The surface that this binder covered on ribulose-phosphate 3-epimerase, from Bacillota, was assembled from helices, strands and loops, and it mixed nonpolar side chains with charged groups and exposed backbone. The binder was a helical miniprotein of 71 residues. Nothing was measured in a laboratory: every structure and outcome was computed.

Target sequence: MILCPSMMCADYARLKQEVQELEAAGADIFHCDVMDGCFVPNITMGLMDVKTVRAHTKAMVDVHLMIEHPADKVDWFLQAGADLIYIHPEAEPQVMKTLMYIRAQGKLAGLAINPDTSVSTIKELLPHCDYILIMSVFPGFAGQSFIQSIDAKIRELISRKQEYGYRIVLDGACSAEVIQRYHALGVDGFVLGTSALFQGEGSYADNIKRLRSLQ

Starting binder: RLFRNDRDIIRARKIVRKVFERNGQDPEEFVELIDLLRARGRPRREIRRRAREAMAPLDPEDREILERLFQ

Predicted structure:
């Protein structure tokens, strides 16, 4: 089970300490949401935030680019220290080229897909993905409800994992119930937001330990 | 058993990038070919043959580095 803290949910008055506490708690991949206000109606983490996360952990760092024209900016985030970059096929036309480029730079290539995006529209991209991030909410804001109708898409992508060799991560409303259900079905990881991790009842370590016990 | 975890994948891809670039070659095709070997049901002999062809422009010492990486 891969547990990925959503770093946009961290306390930015103490970001260094948040990163150090999450690493000590055993977080697997630090998930950095970058939004430009154009692809989605929010502006969140930038290059300086990603560099801060990178500087204070040896753990894996991913960047989720919710921006228009991500191909023009991939190098910025690779230089900032991202190990994995997720791009959206809804944000630009030639996504396959960008996925291949990320791998050729020695990094992990990820594809993030909105709730509306069907597997049939991304079939040719699957061989070029190390990770697929399935949005279980509409991108832009924390605190949304899990979109139940994506269950079929999740199951379809699980069934194709061995053919293409990618891992699957869910992002959005990943409650203990969602994590237990979809990990058992073959989802590899989960992005952890406000209720699951940052404003949960226990420490970060207590919350991560509880979620791992659901295996 | 190639590239069992993310750290190993990243390390292998970085080695490939450095080797191809110092030979003035683009690593992109080779990276895609070796990544196909991690999936099930792929024609492994054909993929390995194409990977060796992609290495043909490299200096012999550099070809040997990559051949050991894929053993």
């Amino acid at each position: 089970m891969i547990l990925c803290p959503s770093m946009m949910c961290a306390d930015y008055a103490r970001l260094k300490q948040e990163v150090q506490e999450l690493e000590a708690a055993g977080a697997d991949i630090f998930h950095c949401d970058v939004m430009d206000g154009c692809f989605v109606p929010n502006i969140t983490m930038g290059l300086m935030d990603v560099k801060t996360v990178r500087a204070h952990t040896k753990a894996m760092v991913d960047v989720h680019l919710m921006i228009e024209h991500p191909a023009d900016k991939v190098d910025w985030f690779l230089q900032a220290g991202a190990d994995l970059i997720y791009i959206h096929p809804e944000a630009e036309p030639q996504v396959m080229k960008t996925l291949m480029y990320i791998r050729a730079q020695g990094k992990l290539a990820g594809l993030a897909i909105n709730p509306d995006t069907s597997v049939s529209t991304i079939k040719e991209l699957l061989p070029h993905c190390d990770y697929i991030l399935i949005m279980s909410v509409f991108p832009g804001f924390a605190g949304q409800s899990f979109i139940q109708s994506i269950d079929a898409k999740i199951r379809e992508l699980i069934s194709r994992k061995q053919e293409y060799g990618y891992r699957i991560v869910l992002d959005g409303a990943c409650s203990a119930e969602v994590i237990q259900r979809y990990h058992a079905l073959g989802v590899d990881g989960f992005v952890l937001g406000t209720s699951a991790l940052f404003q949960g009842e226990g420490s970060y370590a207590d919350n991560i330990k509880r979620l791992r016990s659901l295996q | 058993r190639l590239f069992r975890n993310d750290r190993d994948i990243i390390r292998a891809r970085k080695i490939v990038r450095k080797v191809f670039e110092r030979n003035g070659q683009d690593p992109e095709e080779f990276v895609e070919l070796i990544d196909l070997l991690r999936a099930r049901g792929r024609p492994r002999r054909e993929i390995r043959r194409r990977a060796r062809e992609a290495m043909a422009p490299l200096d012999p010492e550099d070809r040997e580095i990559l051949e050991r990486l894929f053993q």

The binder's first helix lay across target Met60, Leu108 and Tyr131 and the loop around Gly106. Its second helix met the target helix bearing Met100, Arg103 and Ala104, and the following loop reached target Gln162 to Tyr164. Each variant was made from the current lead, the best design up to that point.

E28V, in the second helix, likely made a tighter binder than the starting design. Both glutamate and valine rested against target Met100 and Ala104, so the gain plausibly came from offering those nonpolar residues a compact, uncharged partner. This variant became the current lead.

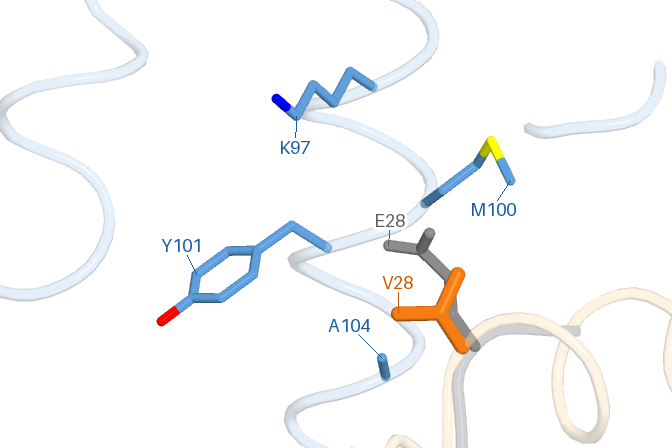
E28V is shown with target Lys97, Met100, Tyr101 and Ala104, the old side chain in gray, the new one in orange and the target residues in blue. These views use one predicted model apiece and draw its polar contacts as dashes; the text follows the consensus of the predictions, so the two can differ.

Predicted binding after R42K, in the loop, was essentially unchanged. Arginine had donated a hydrogen bond to the backbone of target Glu163, whereas lysine only grazed that residue. The bond seemed dispensable, at least while a long, positive side chain remained, and the lead kept Arg42.

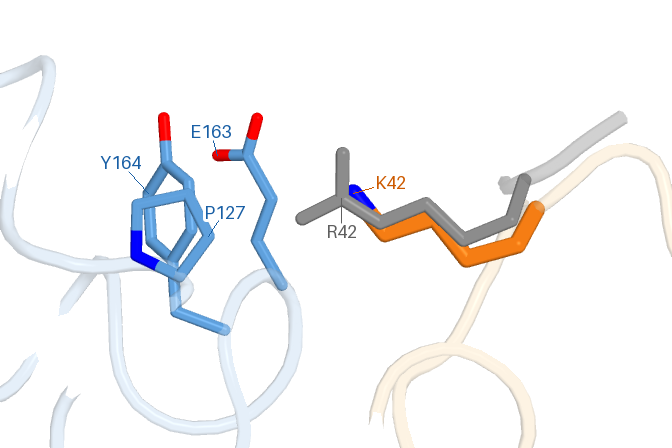
R42K is shown with target Pro127, Glu163 and Tyr164.

With V28W the binder was modified again in its second helix, and its predicted affinity fell sharply. Tryptophan touched target Lys97, Met100 and Tyr101 in place of valine's Met100 and Ala104, while binder Glu32 lost its contacts with target Met100 and Arg103. The ring was probably too bulky for the helix to sit as before, so Val28 stayed.

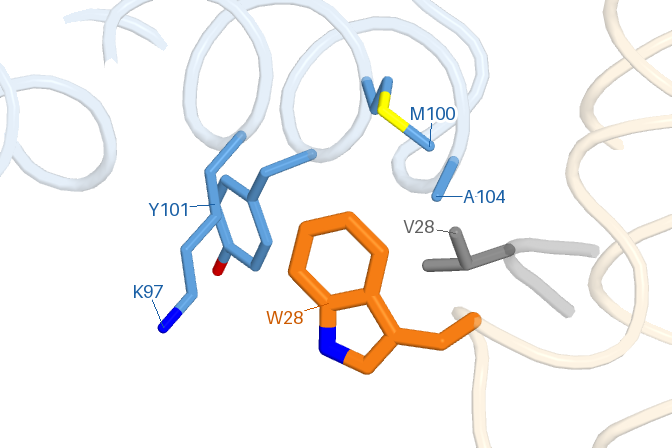
V28W is shown with target Lys97, Met100, Tyr101 and Ala104.

R17Y, in the first helix, was predicted to make the design bind worse. Tyrosine still lay against target Gln105 but lacked arginine's hydrogen bond to it, and binder Glu32 and Arg42 also lost polar contacts. A flexible donor may reach that glutamine more easily than a rigid ring can.

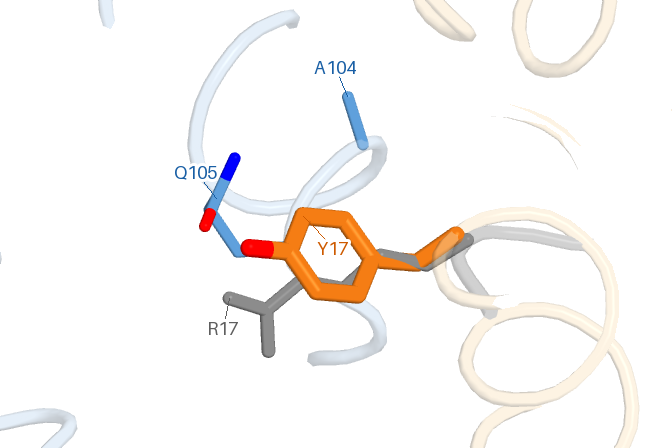
R17Y is shown with target Ala104 and Gln105.

R42V likely disfavored complex formation. Valine gave up the hydrogen bond to target Glu163 and found no lasting contact of its own. Since lysine had lost the same bond harmlessly, the cost more plausibly reflected the loss of length or positive charge near that acidic residue.

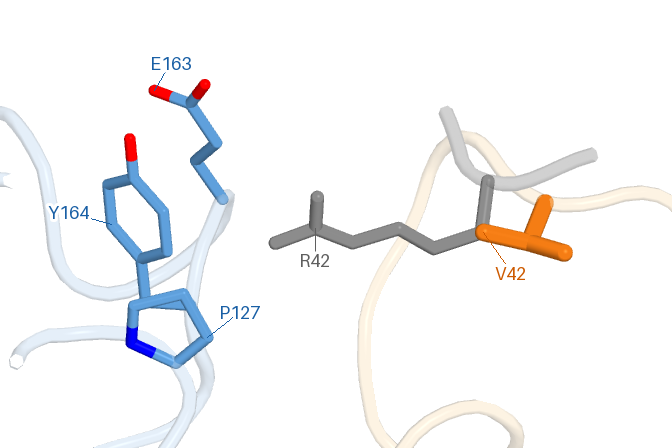
R42V is shown with target Pro127, Glu163 and Tyr164.

The model indicated that R40L, in the same loop, weakened the interface. In the current lead Arg40 only brushed target Gln162 and Glu163, and leucine made no persistent contact. Neighboring Arg42 lost its bond to the target backbone, hinting at a disturbed loop, but the contacts did not fully explain the result.

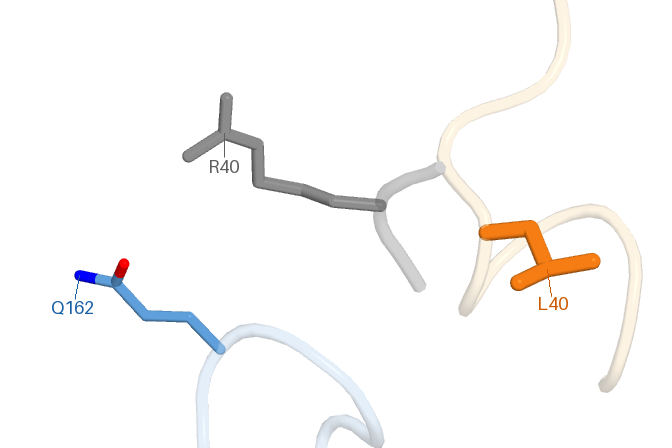
R40L is shown with target Gln162.

P27F, in the second helix, likely made a much looser binder than the current lead. Proline had just skimmed target Ala104, whereas phenylalanine had no stable partner and the whole binder shifted. Binder Val28 left target Met100, and Val31 moved onto it from target Arg103. Proline may therefore have mattered by shaping the helix.

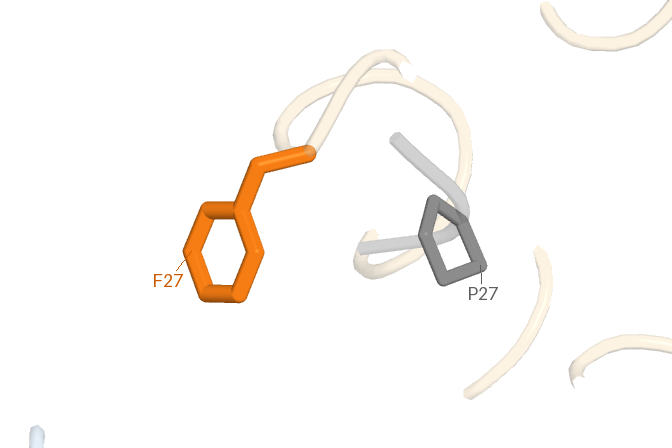
P27F is shown with the old binder laid onto the new pose and no target residue near enough to draw.

Computed binding after I10Y, in the first helix, was greatly reduced. Isoleucine had nestled against target Met60 and Leu108. With tyrosine the binder could not be placed reliably, so it was only an inference that a large ring with a polar tip fitted this patch poorly.

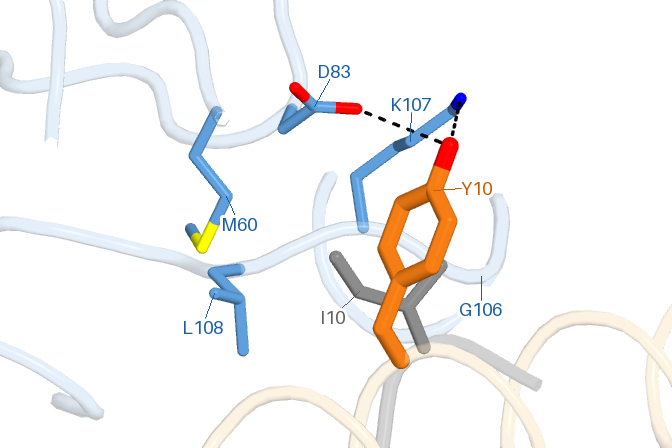
I10Y is shown with target Met60, Asp83, Gly106, Lys107 and Leu108.

When K14Y altered the first helix, predicted affinity held steady. Lysine had leaned on target Gly106, close to the like charge of target Lys107, while tyrosine scarcely reached Gly106. Relief from repulsion may have offset poorer packing, and the lead kept Lys14.

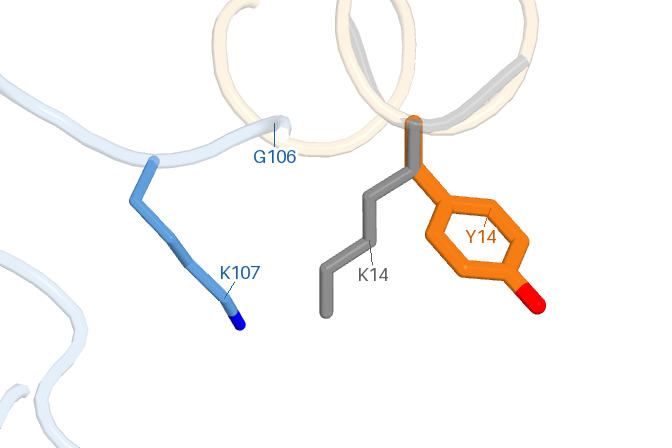
K14Y is shown with target Gly106 and Lys107.

E32Q, in the second helix, was predicted to make the design bind no differently and was not carried forward. Glutamine gave up a salt bridge to target Arg103 and a hydrogen bond to target His128, yet sat against Met100 and His128. Filling this space apparently mattered more than the charge.

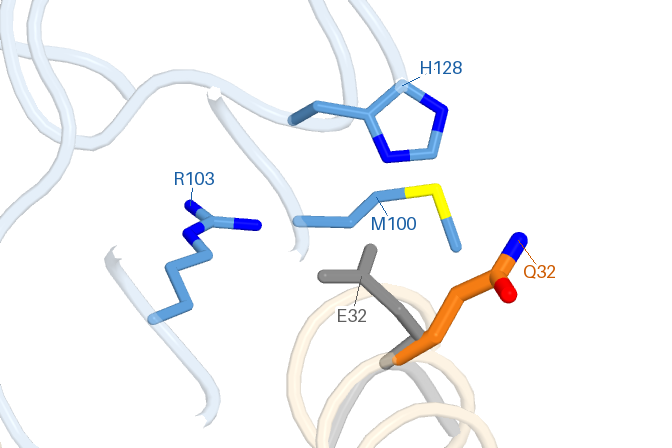
E32Q is shown with target Met100, Arg103 and His128.

D6E, in the first helix, likely disfavored complex formation strongly. Glutamate preserved aspartate's packing against target Leu108 and Tyr131, its hydrogen bond to Tyr131 and its salt bridge to Arg167. However, binder Ile9, Lys14 and Val28 each lost a contact. Keeping the same partners with one extra methylene group probably pushed the rest of the binder out of position.

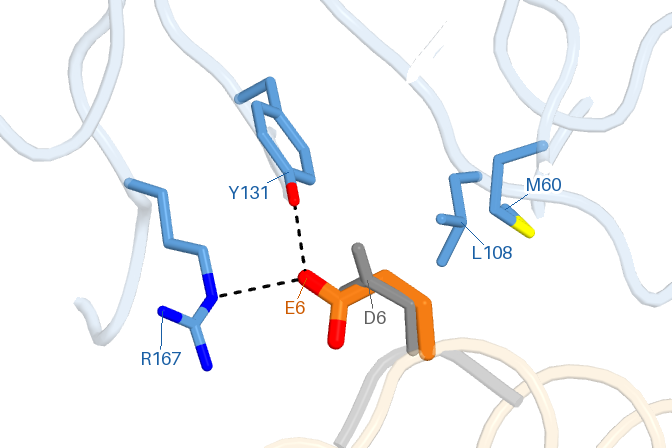
D6E is shown with target Met60, Leu108, Tyr131 and Arg167.

According to the model, R13K, also in the first helix, weakened the interface. Arginine had formed both a salt bridge to target Asp130 and a hydrogen bond to the backbone of target Lys107. Lysine made neither, bonding instead to the backbone of target Arg103. Its single amino group presumably could not span the partners that arginine's broad guanidinium group had linked.

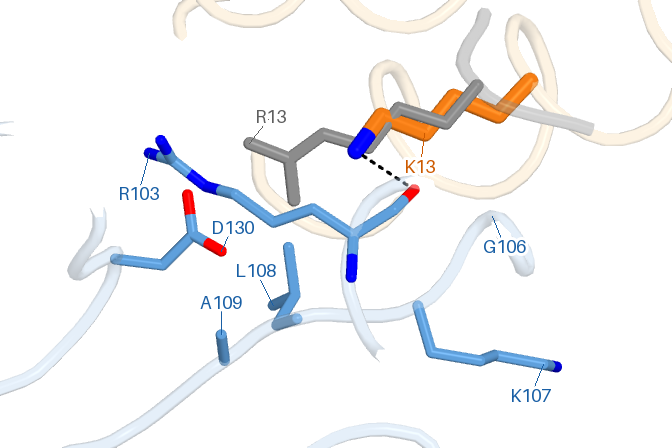
R13K is shown with target Arg103, Gly106, Lys107, Leu108, Ala109 and Asp130.

D35A, in the second helix, likely made a tighter binder than the current lead. Alanine surrendered a salt bridge to target Arg103 and hardly touched it, but binder Asp6 gained contact with target Met60, and Ile10 with target Asp83. The charge pair may not have repaid the cost of stripping water from aspartate, or the smaller residue may have let the first helix settle. This variant, carrying Val28 and Ala35, became the current lead.

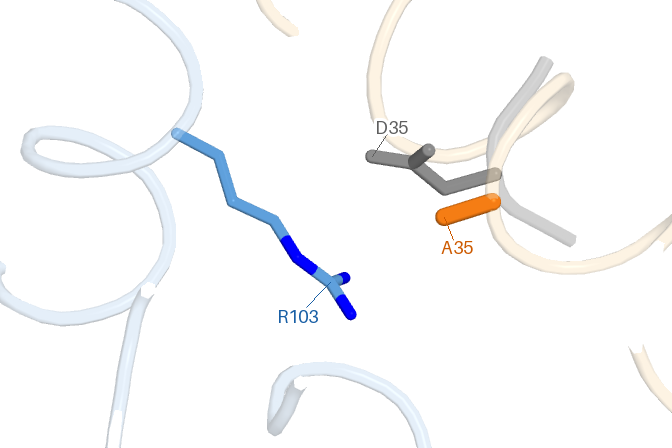
D35A is shown with target Arg103.

Predicted binding after R45A, in the third helix, was about the same. Neither side chain engaged the target consistently, and the lead stood.

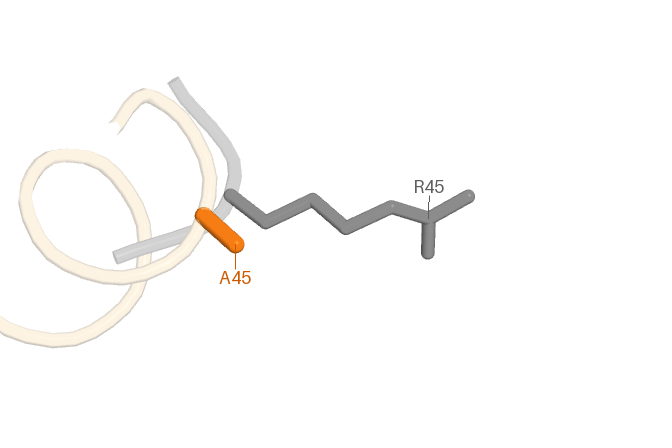
R45A is shown with no target residue near enough to draw.

Once V31Q altered the second helix, predicted affinity fell steeply. Valine had lain against target Arg103, but glutamine turned to target Met100, which binder Val28 ceased to touch. Binder Ile9 and Lys14 also lost contacts, suggesting that the longer, polar side chain unseated both helices.

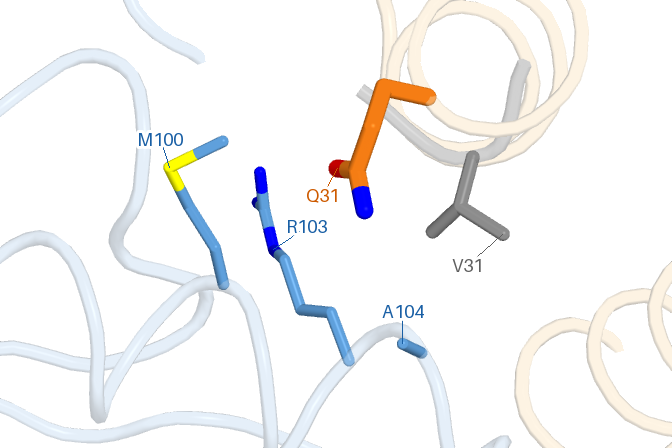
V31Q is shown with target Met100, Arg103 and Ala104.

R4A, in the loop before the first helix, likely left complex formation unaffected. Both residues formed a hydrogen bond to target Arg167 through their own backbone, which would explain why the side chain mattered little. The lead kept Arg4.

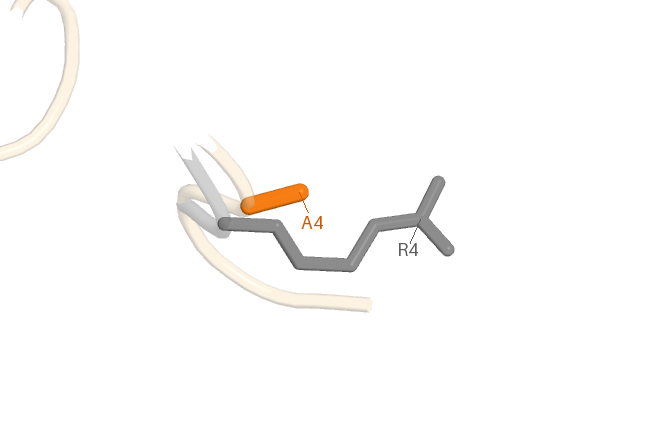
R4A is shown with no target residue near enough to draw.

The best design overall carried E28V and D35A. Its interface was modelled with confidence, and it was predicted to bind far better than the starting design.

Final binder: RLFRNDRDIIRARKIVRKVFERNGQDPVEFVELIALLRARGRPRREIRRRAREAMAPLDPEDREILERLFQ

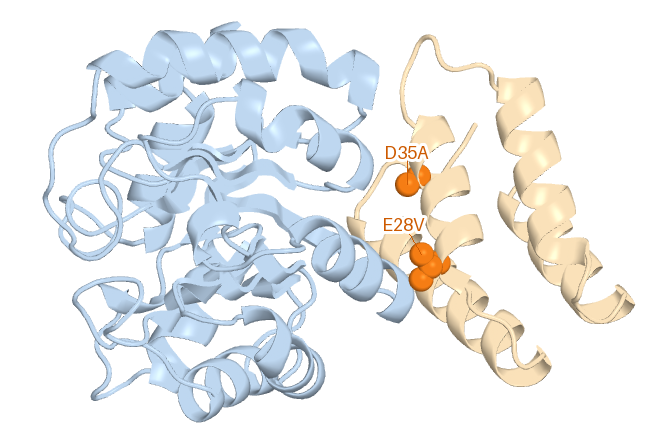
The final complex is shown with the target in pale blue, the binder in pale orange and the side chains changed by E28V and D35A as orange spheres.

On the binder's first helix, the predictions favored closely fitted side chains: a short acid at position 6 for target Tyr131 and Arg167, a branched aliphatic residue at 10 for target Met60 and Leu108, and arginines at 13 and 17 for target Asp130 and Gln105, respectively. On the second helix they favored proline at 27 and small nonpolar residues at 28, 31 and 35, facing target Met100 and Arg103. In the following loop they preferred long, positive side chains at 40 and 42, while binder positions 4, 14, 32 and 45 tolerated the one substitution each received.

The predictions argued against aromatic rings at binder positions 10, 17, 27 and 28, glutamine at 31, and aliphatic replacements for the arginines at 40 and 42. They also cautioned against judging by charge alone, since substitutions that preserved it at 6 and 13 were costly, whereas the salt bridges from 32 and 35 could each be given up.